# Nanobody replacements against a DUF4224 protein

The target is a DUF4224 domain-containing protein from Alcaligenaceae.

Target sequence: MPETSILLKRPELEELTGTKQPLRMAAWLERRHWVYEPPERRGEIPKVSRQHFEDRMSGKSTTPRRSGPRVDFFLTS

Starting nanobody, numbered sequentially along its chain: EVQLVESGGGLVQTGDSLRLSCAASGSNLRYAIMAWFRQAPGKQRELVARVDVLGIADYADFAKVRFTISRDTAKQTVYLQMSSLRPEDTAVYYCAVRRGSRVYWGQGTQVTVSS

Here is the predicted structure of the unmutated complex.
Amino acid sequence: MPETSILLKRPELEELTGTKQPLRMAAWLERRHWVYEPPERRGEIPKVSRQHFEDRMSGKSTTPRRSGPRVDFFLTS
Amino acid sequence: EVQLVESGGGLVQTGDSLRLSCAASGSNLRYAIMAWFRQAPGKQRELVARVDVLGIADYADFAKVRFTISRDTAKQTVYLQMSSLRPEDTAVYYCAVRRGSRVYWGQGTQVTVSS
């Protein structure tokens, strides 16, 4: 069986976000309310779990999307 | 961890301008969203403005014309420039930062606008 990464790899994140720049990847993820961890060091990419990616791409709701920029989503962890 | 300290609040008159500052210390905020919220007595805390990692700002309707948010990533500071202040802008203004799933708040700074 192929080894399965728990995080999206760089080429996958590049394809998802349409950019190779980590800062722009983070902005893309943020605007669309993805769950991710920001990079810790320069040159690193945002961390997105493979499970979260699969859930979002299959249409499953894993986080409230309508709590966007008003108050709730921005104010919660 | 992130610590936030607001400053620049005070008592001003209708029509005045005021610039709020929020100094952040702790973790690198390159990948953080920074925002200002406000809370008037007896009301819920509401978003005033936020600025993303690319410097793109979003504003509440009441703030779109009169307020400007900006950030200085090198100084880890976010600003709120408020113009044409009105008594209804009287509130405690809070700096907020979101980094990933974590949200941090400052202590707030009082802005009071007299007629």

Nothing here rests on binding measurements; every structure and outcome is predicted.

## Mutant 1

Binder Ser101, in CDR3, only grazes target Tyr36 and Glu37. What does S101T do to the starting nanobody, the first working design?

Prediction: The mutant ranks about the same and is not kept. The pose shifts, bringing Thr101 against target Arg65 and binder Phe37 against target Val71. Binder Asp58 gains a salt bridge to target Arg31, but binder Arg50 also approaches that positive charge, so gains and costs may cancel.

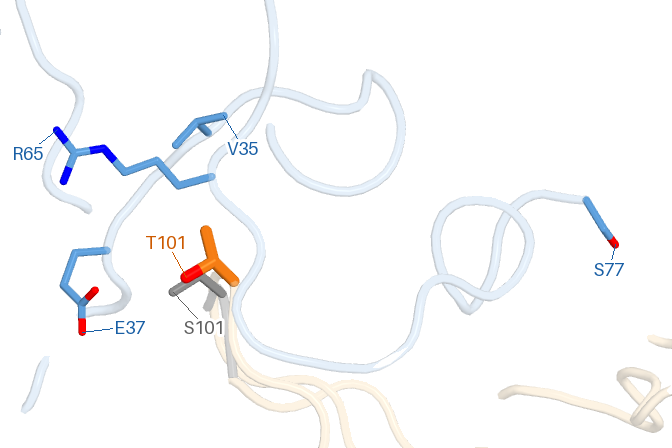
S101T near target Val35, Glu37 and Arg65, with the old side chain gray, the new one orange and target residues blue. Each close-up shows one of several predicted models, with close polar atoms joined by dashes; only those that persist from model to model count as bonds in the text.

## Mutant 2

In CDR2, binder Val53 rests on target Leu23 and Ala27, while binder Leu54 touches both of these and Arg24. How do V53L and L54Y fare together?

Prediction: Predicted affinity falls sharply, and no reliable pose emerges. Two larger side chains may crowd this face of the target helix, though neither can be blamed individually. The working design is unchanged.

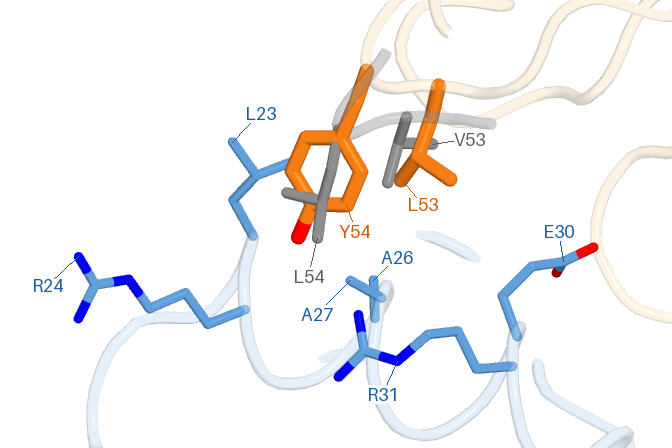
V53L and L54Y beside target Leu23, Arg24 and Ala27.

## Mutant 3

Binder Ile33, in CDR1, lies against target Glu30 and Phe74, and Ser101 brushes target Tyr36 and Glu37. What follows from I33Q with S101T?

Prediction: The pair ranks worse, with an uncertain binding mode, and is dropped. Since S101T alone is neutral, I33Q is the likely cause. A longer, polar glutamine is probably a poor partner for the Phe74 ring.

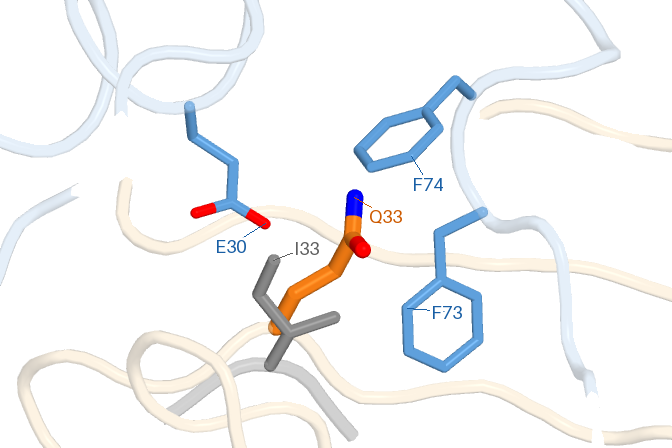
I33Q with target Glu30, Phe73 and Phe74.

## Mutant 4

Binder Ser101 sits at the fringe of target Tyr36 and Glu37. What happens with a long, positive side chain there, S101R?

Prediction: The ranking hardly moves, so serine stays. In a shifted pose, Arg101 packs against target Val35 and forms a salt bridge with Glu37. A charge pair at the rim may barely repay the cost of shedding water and ordering a flexible side chain.

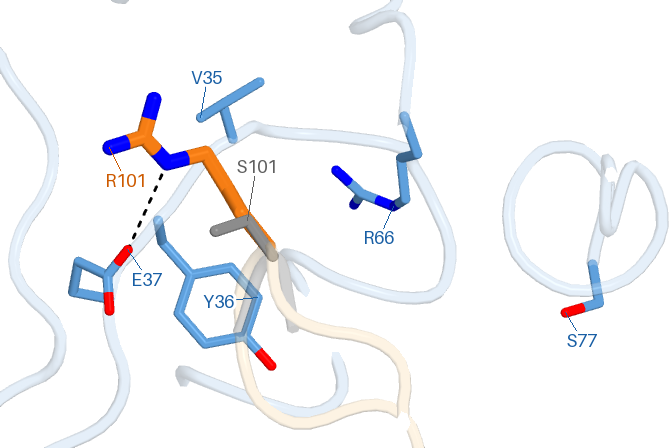
S101R near target Val35, Tyr36 and Glu37.

## Mutant 5

Binder Arg99, in CDR3, leans on target Pro38 and forms a salt bridge with Glu40. What is the effect of R99P?

Prediction: This replacement is predicted to destabilize the complex severely and is discarded. The nanobody cannot be placed with confidence. Besides removing the charge, proline restricts the backbone and lacks an amide hydrogen, which may distort CDR3.

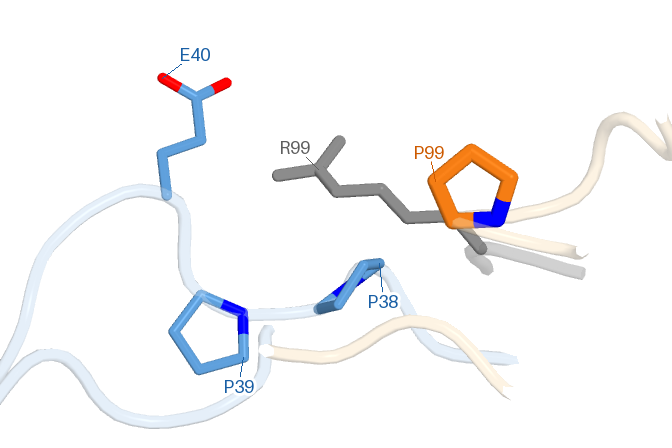
R99P beside target Pro38, Pro39 and Glu40.

## Mutant 6

Binder Arg50, in CDR2, packs against target Phe74, whereas Ser101 scarcely reaches target Tyr36 and Glu37. How does R50Q with S101Y compare?

Prediction: Predicted affinity falls, and neither replacement is kept. Gln50 leaves Phe74 for target Leu75, packing against it and hydrogen-bonding to its backbone, while Tyr101 remains as peripheral as serine. Losing arginine's contact with the aromatic ring is a plausible cost, but neither replacement is tested alone.

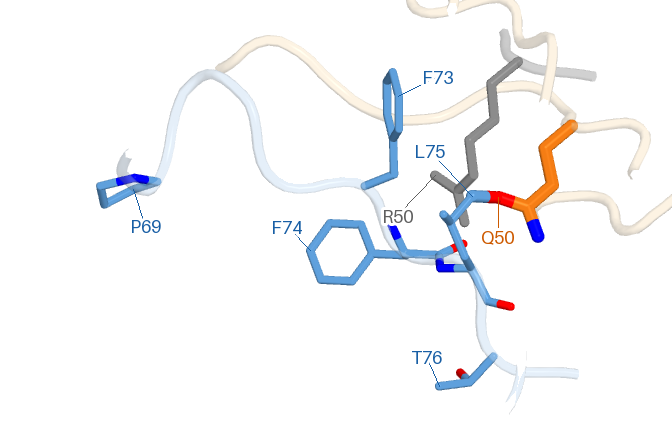
R50Q near target Phe73, Phe74 and Leu75.

## Mutant 7

Binder Arg50 and the CDR3 residue Arg98 both touch target Phe74, and Arg98 also forms a salt bridge with target Glu30. What do R50N and R98D do?

Prediction: The mutant ranks worse, has no dependable pose and is set aside. Aspartate would put a negative charge near Glu30, and both shorter side chains could lose their reach to Phe74. Either replacement may contribute.

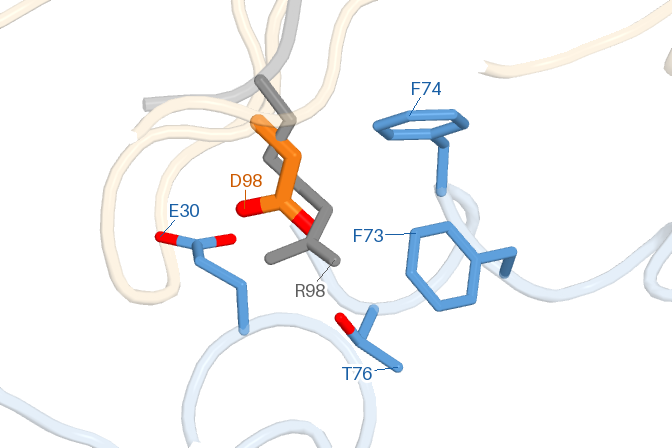
R98D with target Glu30, Phe73 and Phe74.

## Mutant 8

Binder Tyr31, in CDR1, contacts target Pro22, Leu23, Ala26, Pro38 and Pro39. Binder Val103, in CDR3, just skims target Phe74. What comes of Y31T with V103T?

Prediction: A steep fall in predicted affinity leaves the working design as it is. The binding mode is unresolved. Threonine probably cannot span the helix and loop as tyrosine's ring does, although V103T may share the responsibility.

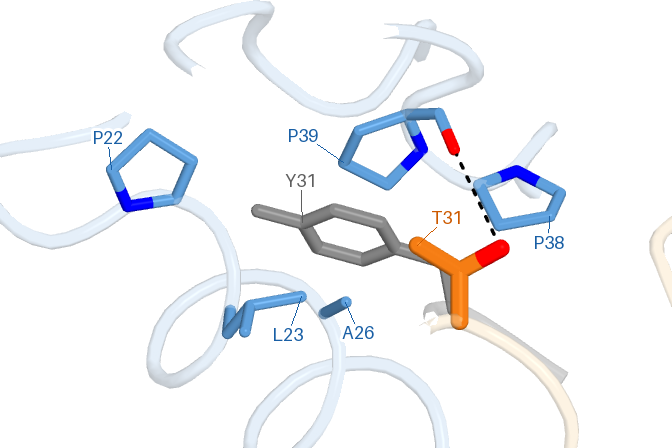
Y31T among target Pro22, Leu23, Ala26, Pro38 and Pro39.

## Mutant 9

Binder Arg98 pairs with target Glu30 and rests on Phe74. Nearby in CDR3, Gly100 lightly touches target Tyr36 and Pro38. How do R98A and G100N rank?

Prediction: They rank far worse, yield no trustworthy pose and are not retained. Alanine cannot form the salt bridge and offers little packing surface, while replacing glycine may strain the loop. The two effects cannot be separated.

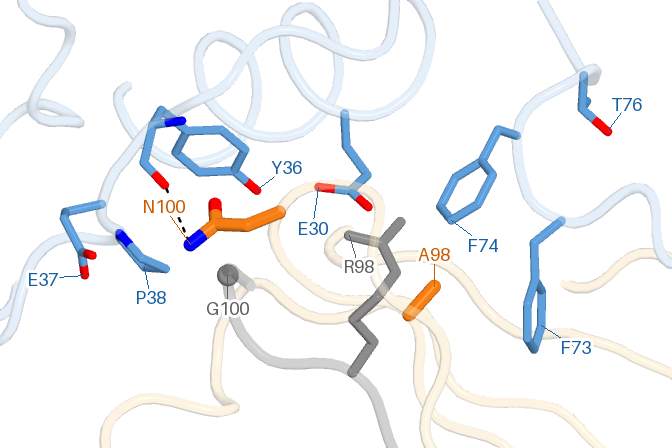
R98A and G100N near target Glu30, Tyr36, Pro38 and Phe74.

## Mutant 10

Binder Ile33 contacts target Glu30 and Phe74, and binder Arg99 contacts target Pro38 while pairing with Glu40. What results from I33V with R99H?

Prediction: Predicted affinity rises, and this mutant becomes the working design. Val33 keeps both contacts and adds target Phe73, perhaps because the smaller side chain lets the aromatic rings settle closer. His99 stays on Pro38 without the Glu40 salt bridge, so that bridge appears dispensable. The gain belongs to the pair.

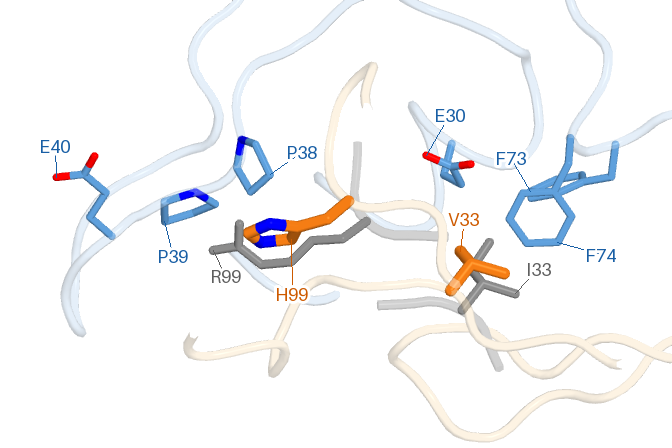
I33V and R99H with target Glu30, Pro38, Glu40, Phe73 and Phe74.

## Mutant 11

Binder Val33 now sits against target Glu30, Phe73 and Phe74. What does V33H do?

Prediction: The mutant ranks far worse, so valine remains. No convincing pose is found. A bulky, polar ring probably fits badly in this space, consistent with the earlier glutamine result.

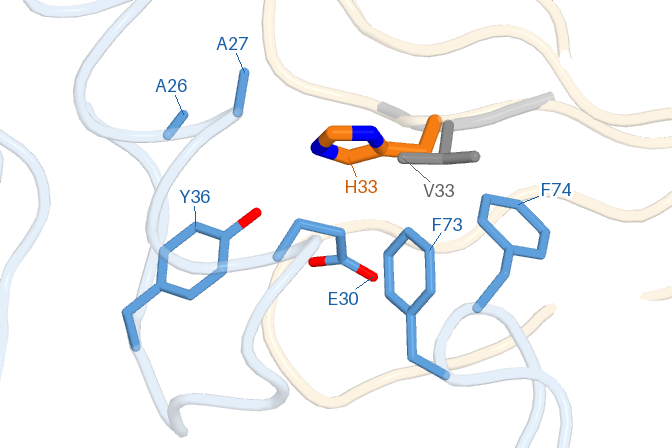
V33H near target Glu30, Phe73 and Phe74.

## Mutant 12

Binder Ala96, at the base of CDR3, makes no consistent contact with the target. What is the effect of adding a hydroxyl through A96S?

Prediction: Predicted affinity is essentially unchanged, and alanine is retained. Ser96 makes only glancing contact with target Phe73, apparently too little to matter.

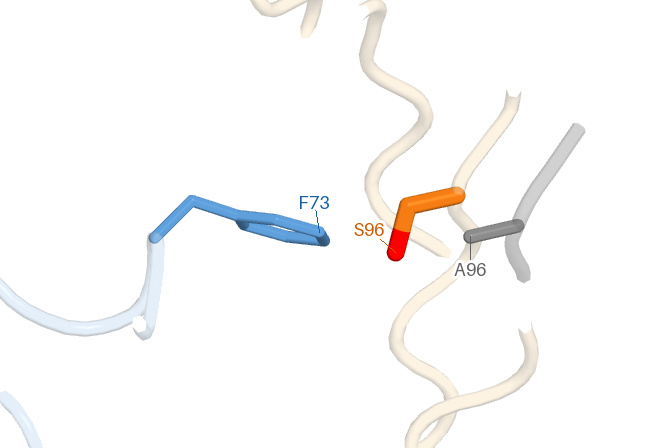
A96S beside target Phe73.

## Mutant 13

Binder Tyr31 spans target Pro22, Leu23, Ala26, Pro38 and Pro39. In the working design, the CDR2 residue Asp58 forms a salt bridge with target Arg31. How do Y31I and D58M fare?

Prediction: Together they are predicted to destabilize the complex greatly and are discarded. The pose is uncertain. Isoleucine is hydrophobic but lacks a flat ring to lay against the prolines, and methionine cannot form the salt bridge. Either loss could matter.

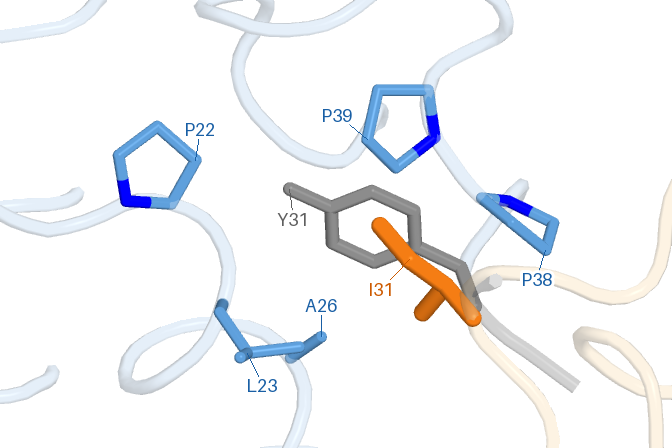
Y31I among target Pro22, Leu23, Ala26, Pro38 and Pro39.

## Mutant 14

Binder Tyr31 covers the same proline-rich patch, while Tyr59, in CDR2, has no lasting target contact. What happens with Y31N and Y59D?

Prediction: Predicted affinity drops heavily, no reliable pose appears, and both tyrosines stay. A small, polar asparagine likely leaves the patch uncovered, though Y59D could disturb the nanobody itself. Every mutant lacking Tyr31 ranks far worse, which implicates the ring even though each carries a second replacement.

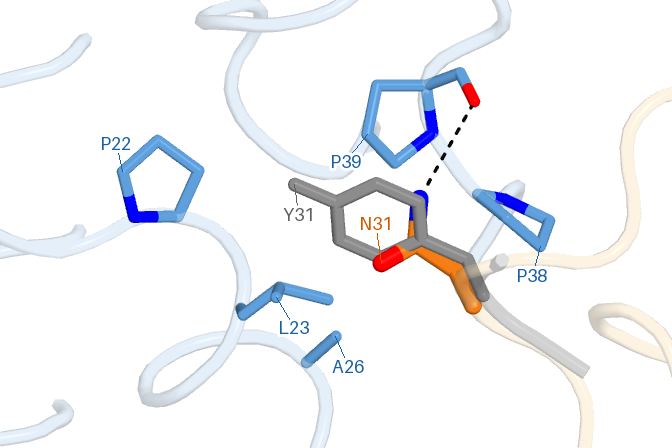
Y31N among target Pro22, Leu23, Ala26, Pro38 and Pro39.

## Mutant 15

Binder Val53 packs against the target helix at Leu23 and Ala27. How does V53P compare?

Prediction: It ranks worse and is not adopted. Pro53 still touches Leu23 but loses Ala27. Proline may constrain the CDR2 turn while offering no new interaction to replace the lost packing.

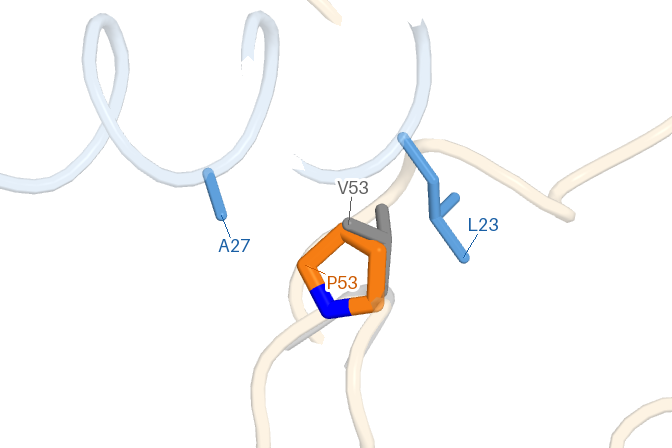
V53P with target Leu23 and Ala27.

## Mutant 16

Binder Val53 makes nonpolar contacts with target Leu23 and Ala27. What does a polar side chain of similar size, V53N, do?

Prediction: The replacement is predicted to stabilize the complex and joins the working design. Asn53 trades valine's packing for a hydrogen bond to the backbone of target Leu23. That bond probably more than repays the lost contacts, and proline's side chain cannot make it.

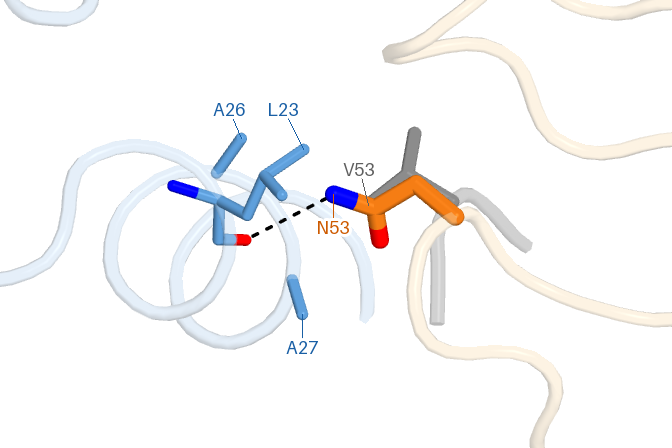
V53N beside target Leu23, Ala26 and Ala27.

## Mutant 17

Binder Arg98 forms a salt bridge with target Glu30 and, in the working design, touches Phe73 and Phe74. What is the effect of R98K?

Prediction: The mutant ranks better, and lysine is carried forward. Lys98 preserves the salt bridge and the Phe74 contact, gives up Phe73 and adds packing against Glu30. Its slimmer tip may fit more easily, but the contacts alone do not clearly explain the gain.

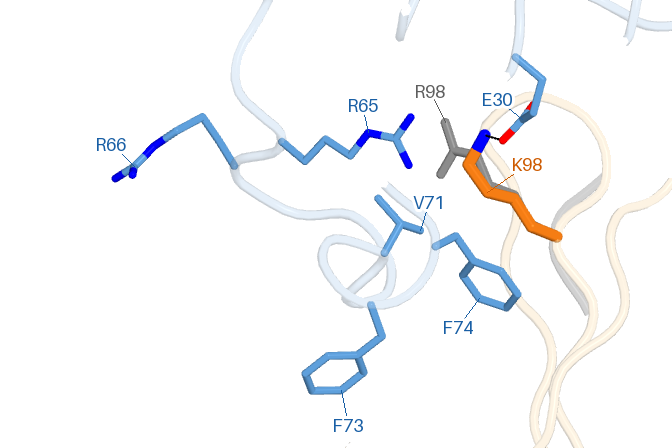
R98K with target Glu30, Phe73 and Phe74.

## The final design

Mutant 17 is the best overall, carrying I33V, V53N, R98K and R99H. It ranks far better than the starting nanobody, and its interface is predicted with confidence.

Final sequence: EVQLVESGGGLVQTGDSLRLSCAASGSNLRYAVMAWFRQAPGKQRELVARVDNLGIADYADFAKVRFTISRDTAKQTVYLQMSSLRPEDTAVYYCAVKHGSRVYWGQGTQVTVSS

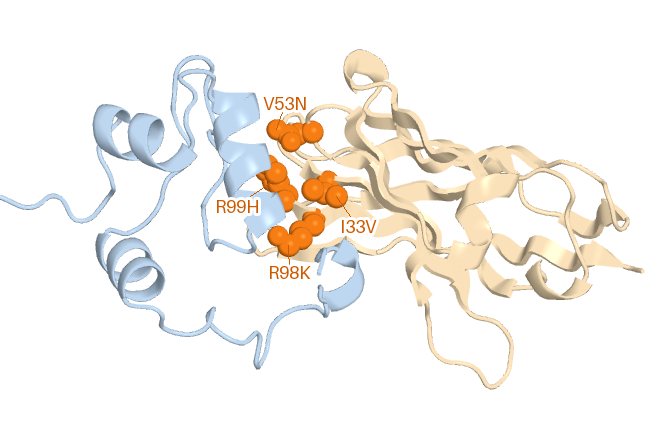
The final complex, with the target pale blue, the binder pale orange and side chains that differ from the start as orange spheres.

## What this target wants from a binder

The predictions favor an aromatic ring at binder position 31, covering target Pro22, Leu23, Ala26, Pro38 and Pro39. Position 33 suits a compact hydrophobic side chain near target Glu30 and Phe74. Position 98 favors a long, positive residue that reaches both, with lysine ahead of arginine.

Along the target helix, the preferred arrangement has binder Asn53 hydrogen-bonding to the Leu23 backbone and binder Leu54 packing on Leu23, Arg24 and Ala27. Binder Arg50 rests on target Phe74, and His99 on target Pro38. The final model also has framework Phe37 and Trp105 against target Phe73, binder Asp52 and Asp58 paired with target Arg31, and binder Arg102 paired with target Glu37, although no mutant tests these contacts individually.

The predictions argue against proline at binder positions 53 and 99, and against larger polar residues at 33. With less certainty, because the replacements come in pairs, they also disfavor losing Tyr31, shortening Arg50, removing the positive charge at 98, and enlarging 53 and 54 together. The replacements tried singly at peripheral positions 96 and 101 bring no predicted benefit, even when they add a salt bridge.